# Designing a nanobody against a MarR family regulator

The target is a transcriptional regulator of the MarR family.

Target sequence: MSLSLREVSQLLCQLKVLDQKITKVFEEQVGLSLTRYELLMILKERQPCLQTEIQEHLKIDSGAVTRHLKILEEKQYVTRQRNPENNREVLVHLTEKAQQELQQCTAKQQTVTEIIPSTFTKDDCRQLKELLTKLDQSITTKEV

Starting nanobody, numbered sequentially rather than by an antibody scheme: EVQLVESGGGLVQAGGSLRLSCVASGIDVRKNLMAWYRQPPGNERDWVATILSSITMYADSVKGRFTVSRDNAKNTLYLQMNSLEPEDTATYYCWDPKREIWGQGTLVTVSS

The predicted pose of the binder on its target:
Amino acid sequence: MSLSLREVSQLLCQLKVLDQKITKVFEEQVGLSLTRYELLMILKERQPCLQTEIQEHLKIDSGAVTRHLKILEEKQYVTRQRNPENNREVLVHLTEKAQQELQQCTAKQQTVTEIIPSTFTKDDCRQLKELLTKLDQSITTKEV
Amino acid sequence: EVQLVESGGGLVQAGGSLRLSCVASGIDVRKNLMAWYRQPPGNERDWVATILSSITMYADSVKGRFTVSRDNAKNTLYLQMNSLEPEDTATYYCWDPKREIWGQGTLVTVSS
Repeated sequence: MSLSLREVSQLLCQLKVLDQKITKVFEEQVGLSLTRYELLMILKERQPCLQTEIQEHLKIDSGAVTRHLKILEEKQYVTRQRNPENNREVLVHLTEKAQQELQQCTAKQQTVTEIIPSTFTKDDCRQLKELLTKLDQSITTKEV
Repeated sequence: EVQLVESGGGLVQAGGSLRLSCVASGIDVRKNLMAWYRQPPGNERDWVATILSSITMYADSVKGRFTVSRDNAKNTLYLQMNSLEPEDTATYYCWDPKREIWGQGTLVTVSS
């Protein structure tokens, strides 16, 4: 099955507009950018982490990771320590303050429905996630 | 192949001490970021302690009571637990975050 260039461009525009809409609402309701929230959740689930592992999970460039971590460190949400035996390794931990703030965000049930209304069901989300995964895997295998 | 095997768990009275061991194979504990986690009954796993080279970090709930260390000759990670409280009752796990590998866990029960 083959898409025309016009069909591809329309699909990509739709994804871009939707992304912008959802991430704007997310930040308004949660009080954190989507990227910084995801960064904190990676730490909550997997800490301790090296800064390079955070970069790998977020799939953004190292400059962006550094800027996000500086903001979070200034807010006392993370601590960073460089390994004295390997200067390329920067250890990152979540602070107790950040854990408490994340707990408060997840406790607000109404926040979730303001971002994605319940008319877009849990099963709809699962199906969308499956399609996004399928597309992502297809693009990745072409690079071989 | 990387394997982590915990031992040293058991039943201990409040105020007592235990030392947990995590024997690693397939990785060098001297060179790797390693951590201890614990899972209280019916709850999620909680981070306990981290070791990387000379850096050690501890969760606030265990700071001053627990000490993480390693024996490079035995390729073994230790968790010394002092002044144990009933809230410390949990299954304790060794964690290799880079490889996302857990040990099987060792149960610690602290009776009042």

All structures and binding changes here come from a computational model's assessment of predicted interfaces, not from measurement.

## The binding loops around the target's Glu85 and Pro48

What does S53D, in the binder's CDR2, do to the starting design?

Result: Predicted affinity is essentially unchanged, and the starting design remains the running best. Ser53 hydrogen-bonds to the target's Asn83 and Glu85. Aspartate keeps the Asn83 bond but brings its negative charge near the target's Glu85 and Glu89. A new bond from binder Ser54 to Glu85 may offset that repulsion.

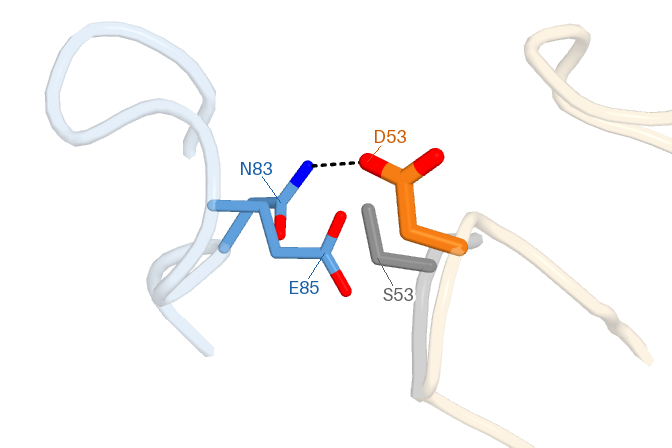
S53D beside target Asn83 and Glu85, with the old side chain gray, the new one orange and target residues blue. Dashes in these pictures mark polar contacts in a single prediction; the text goes by what most predictions agree on, which may be fewer bonds.

How does L33S/E100S, in CDR1 and CDR3, compare?

Result: This variant is predicted to diminish binding and is set aside. Leu33 rests against the target's Pro48, Cys49, Leu50 and Leu91, whereas the small, polar serine only grazes Leu91. At binder position 100, a salt bridge to target Arg46 becomes a hydrogen bond. Either the lost nonpolar contact or the lost charge pair could be responsible.

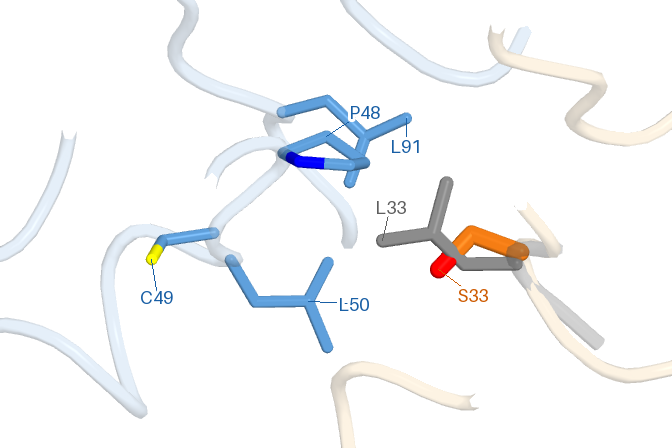
L33S with target Pro48, Cys49, Leu50 and Leu91.

What happens with T50R/L52Q/E100D, spanning CDR2 and CDR3?

Result: Predicted affinity decreases sharply, and the variant is dropped. It cannot be placed reliably on the target, so its contacts are unknown. In the running best, Thr50 sits against the target's Pro48, Leu91 and His93 and hydrogen-bonds to His93, while Leu52 touches Asn83. A long, charged arginine may not fit threonine's space, but the other substitutions could also contribute.

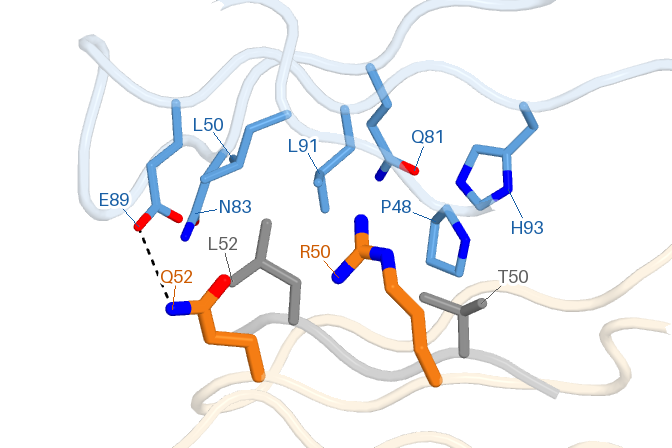
T50R/L52Q with target Pro48, Leu50, Gln81, Asn83, Glu89, Leu91 and His93.

And P97L, alone in CDR3?

Result: The substitution is computed to be strongly unfavorable, so Pro97 stays. The proline lies against the target's Pro48, and with leucine no dependable binding arrangement emerges. Both residues are nonpolar, which suggests that proline's compact ring, or its restraint of the loop backbone, is what matters.

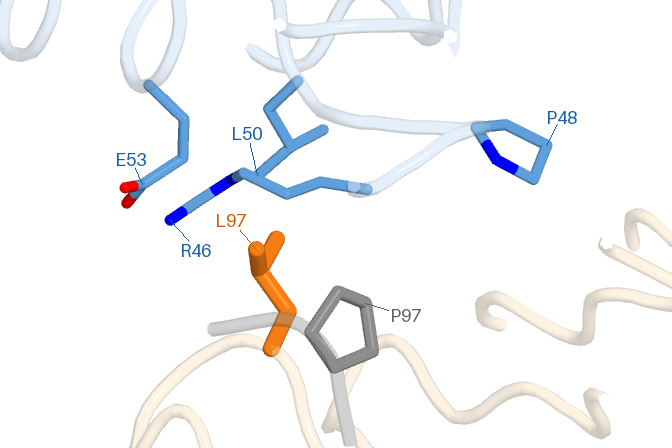
P97L with target Arg46, Pro48, Leu50 and Glu53.

## The target's strands and the neighboring loop

What is the effect of M57V in CDR2?

Result: It is predicted to boost binding, and this variant becomes the running best. Methionine and valine both contact His93 on a target strand, so the contacts alone do not explain the gain. Valine is shorter and has fewer conformations to give up on binding, which may suit this surface.

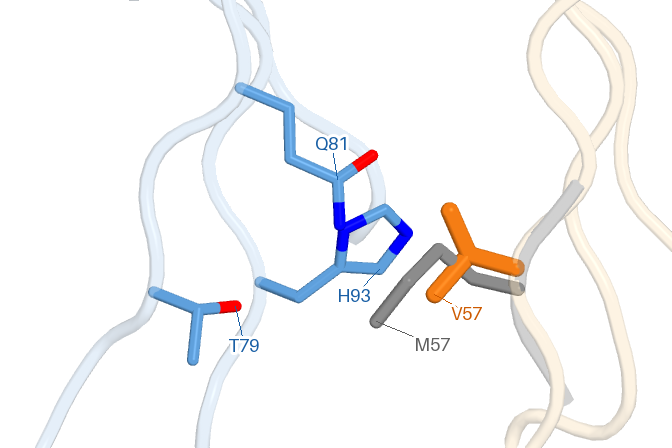
M57V with target Thr79, Gln81 and His93.

How does S54H/V57Y, also in CDR2, fare?

Result: Predicted affinity decreases, and neither substitution is kept. His54 leans on the target's Glu85, which serine only brushed, and Tyr57 reaches Gln81 and Leu91 as well as His93. Elsewhere, binder Leu33 loses target Leu50, binder Thr50 loses Leu91, and binder Ser53 loses its hydrogen bond to Asn83. The larger rings may win their contacts by displacing their neighbors.

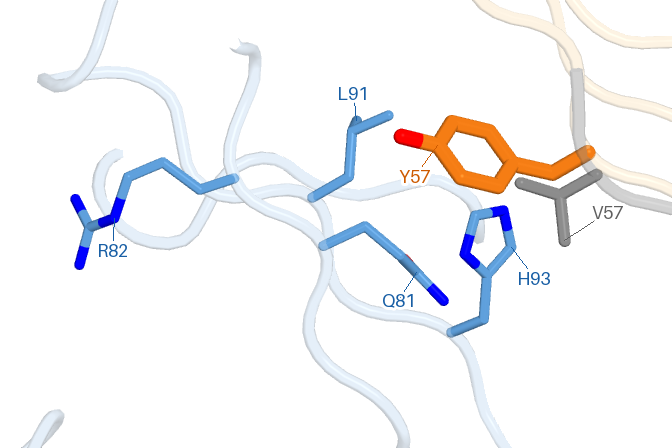
V57Y with target Gln81, Arg82, Leu91 and His93.

What about L33R/S54G, in CDR1 and CDR2?

Result: The pair is computed to be highly unfavorable and is discarded. Arg33 forms a salt bridge with the target's Glu53 and still touches Leu50, but gives up leucine's contacts with Pro48 and Leu91. Binder Trp95 also loses its hydrogen bond to the backbone of target Arg46. A charge may be a poor match for this nonpolar patch, although Gly54, hardly in contact itself, could loosen CDR2.

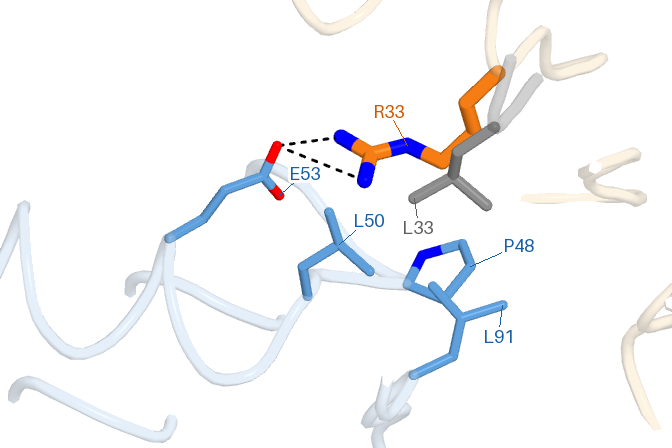
L33R with target Pro48, Leu50, Glu53 and Leu91.

What follows from M34I/V57N/E100Q, one substitution in each CDR?

Result: The combination is predicted to diminish binding, leaving the running best in place. Binder position 34 has no stable target contact either way. Asn57 adds a hydrogen bond to the target's Gln81, while Gln100 trades the salt bridge with Arg46 for a hydrogen bond. Binder Tyr37, Thr50 and Trp95 each lose an interaction, possibly outweighing the new bonds, but no single substitution can be blamed.

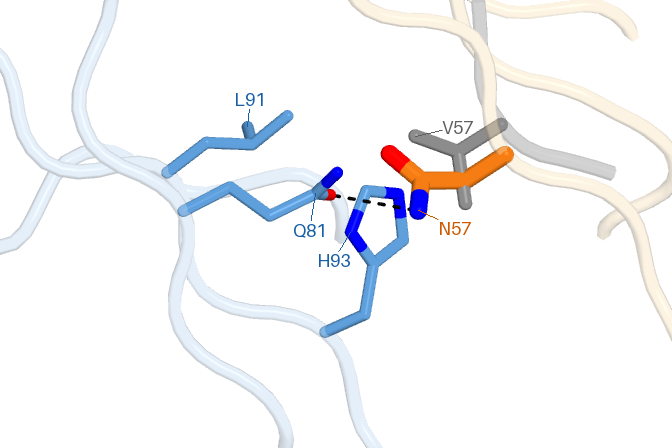
V57N with target Gln81, Leu91 and His93.

How does the binder respond to L33H/P97W, in CDR1 and CDR3?

Result: Predicted affinity decreases steeply, so the variant is abandoned. No trustworthy bound structure is obtained. Leu33 and Pro97 both meet the target's Pro48, and two aromatic rings might crowd it. This agrees with P97L, though the roles of histidine and tryptophan cannot be separated.

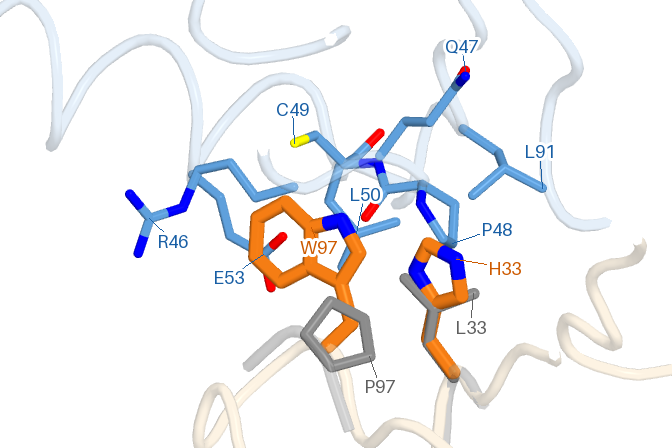
L33H/P97W laid onto the earlier design's pose, with target Arg46, Gln47, Pro48, Cys49, Leu50, Glu53 and Leu91.

## CDR3 and the patch around the target's Leu91

What does W95Y/E100H do in CDR3?

Result: The pair is computed to be favorable and becomes the running best. Trp95 lay against the target's Arg46 and hydrogen-bonded to its backbone, while the smaller tyrosine only skims Arg46 and Gln47. His100 stays against Arg46 without glutamate's salt bridge. These changes do not explain the gain, but they suggest that the charge pair is dispensable.

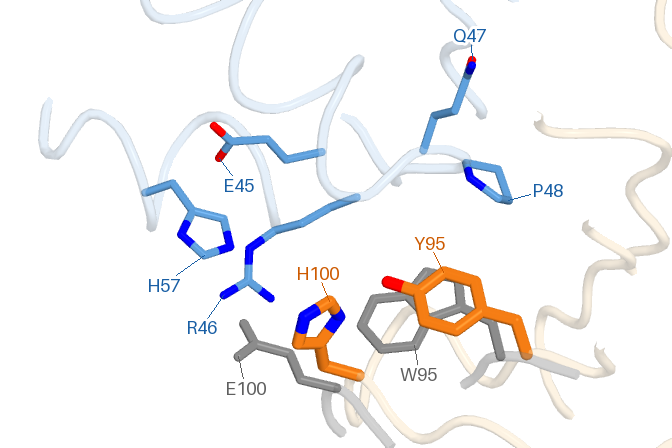
W95Y/E100H with target Glu45, Arg46, Gln47, Pro48 and His57.

What does K98R change in the same loop?

Result: Predicted affinity holds about level, and Lys98 is retained. Lysine makes only glancing contact with the target's Glu53, whereas arginine rests against Leu50 and Glu53 and forms salt bridges with Glu53 and Glu89. The cost of stripping water from these charges and immobilizing a long side chain may cancel the benefit.

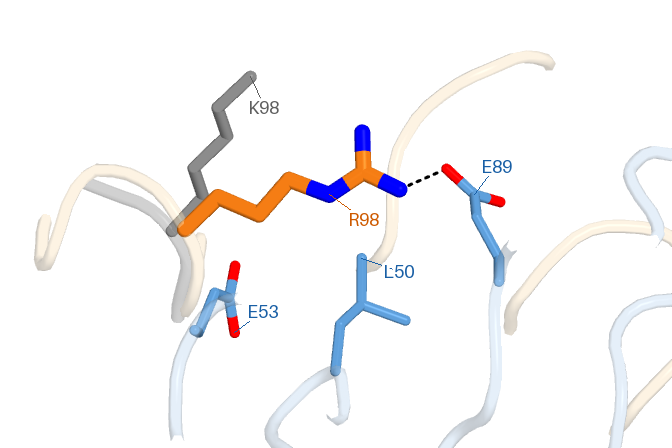
K98R with target Leu50, Glu53 and Glu89.

How does N32S/L33I/L52I, across CDR1 and CDR2, turn out?

Result: Predicted affinity increases, and all three substitutions enter the running best. Binder position 32 makes no lasting contact before or after. Ile33 keeps the target's Leu91 but releases Pro48 and Leu50, while Ile52 adds Leu91 to its Asn83 contact. Binder Ser53, Val57 and Lys98 gain contacts with target Pro84, Gln81 and Leu50, respectively, as a few others lapse. The two branched, nonpolar side chains may fit better around Leu91, though none of the three substitutions is tested alone.

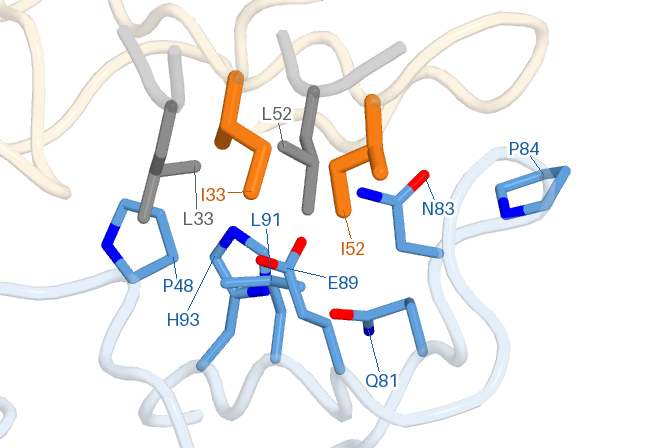
L33I/L52I with target Pro48, Gln81, Asn83, Pro84, Glu89, Leu91 and His93.

What happens with Y95R in CDR3?

Result: This substitution is predicted to diminish binding, so Tyr95 stays. Tyrosine's light contact with the target's Arg46 and Gln47 disappears, and binder His100 loses a hydrogen bond to target Glu53. A positive charge near Arg46 may be unwelcome, or the aromatic ring may help hold CDR3 in position.

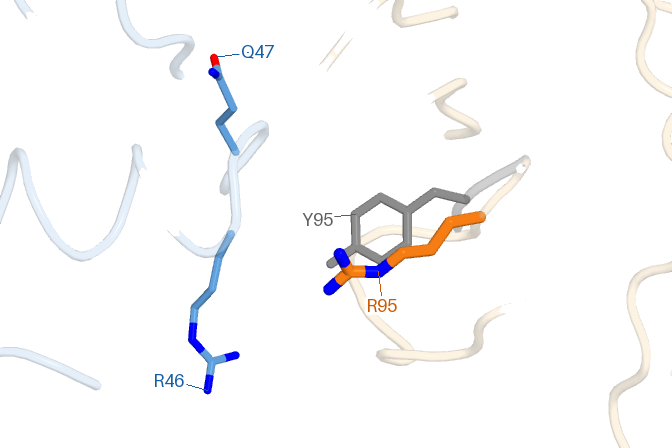
Y95R with target Arg46 and Gln47.

## The CDR2 turn

What is the outcome of S54V in CDR2?

Result: The substitution is computed to be roughly neutral and is not adopted. Serine only grazes the target's Pro84, and valine makes no persistent contact. A nonpolar side chain presumably gains little where it has nothing to cover.

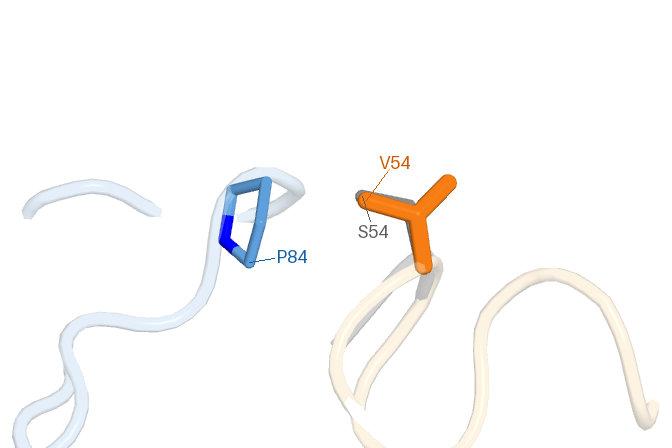
S54V with target Pro84.

And S53Y, one position earlier?

Result: Predicted affinity scarcely moves, and Ser53 remains. Tyrosine keeps the contacts with the target's Pro84 and Glu85 but lacks serine's hydrogen bond to Glu85. Together with S53D, this suggests that the position accepts quite different side chains.

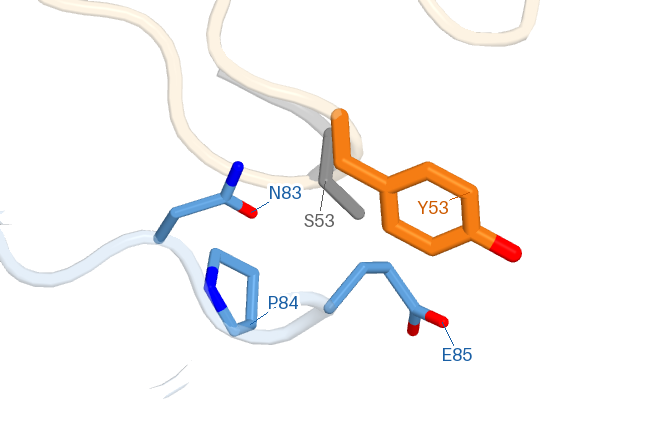
S53Y with target Asn83, Pro84 and Glu85.

What does T56K, farther along CDR2, do?

Result: No real change in binding is predicted, and the running best keeps Thr56. Neither threonine nor lysine engages the target consistently, so the added charge probably just faces solvent.

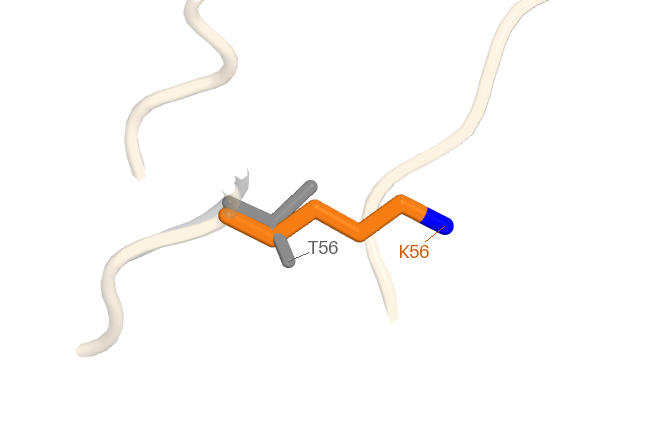
T56K, with no target residue close enough to be drawn.

## What this target wants

The best design overall carries N32S/L33I/L52I/M57V/W95Y/E100H. Its predicted binding is far better than that of the starting design, and its interface is modelled with confidence.

Final sequence: EVQLVESGGGLVQAGGSLRLSCVASGIDVRKSIMAWYRQPPGNERDWVATIISSITVYADSVKGRFTVSRDNAKNTLYLQMNSLEPEDTATYYCYDPKRHIWGQGTLVTVSS

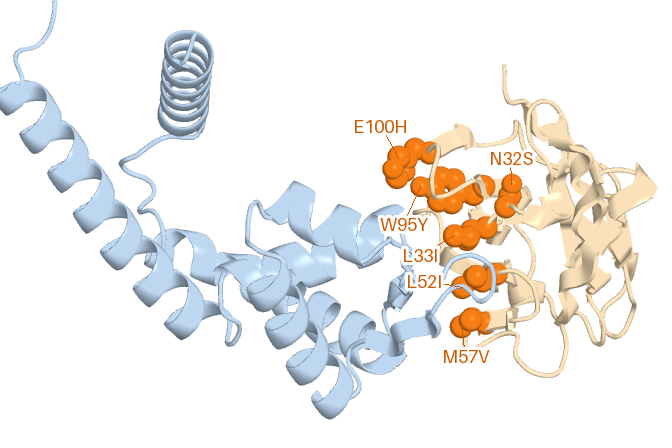
The final complex, with the target pale blue, the binder pale orange and the side chains that differ from the start as orange spheres.

The predictions favor compact, branched side chains against the target's strands. Binder Ile33 and Ile52 meet Leu91, Val57 lies against Gln81 and His93, and Thr50 touches Pro48 and hydrogen-bonds to His93. Valine outperforms methionine at position 57 on its own, while the evidence for the isoleucines comes from a combined variant.

In CDR3, the predictions favor proline at 97 against the target's Pro48, and an aromatic residue at 95, with Tyr95 and His100 preferred as a pair. His100 rests against target Arg46 and hydrogen-bonds to Glu53. Position 98 accepts either lysine or arginine near target Glu89.

The framework contributes too, although these residues are never varied. Binder Tyr37 bonds to the backbone of target Gln47, binder Trp47 contacts Gln47 and His93, and binder Glu44 pairs with target Lys44. In CDR2, positions 53, 54 and 56 tolerate the single substitutions tried, without predicted gain.

The predictions argue against replacing Pro97 or putting arginine at 95. More tentatively, since they appear only in combinations, they disfavor polar or charged residues at 33, arginine at 50, glutamine at 52, and tyrosine or asparagine at 57. An added salt bridge or hydrogen bond is not enough to raise predicted affinity here, and close nonpolar fit appears to be the better guide.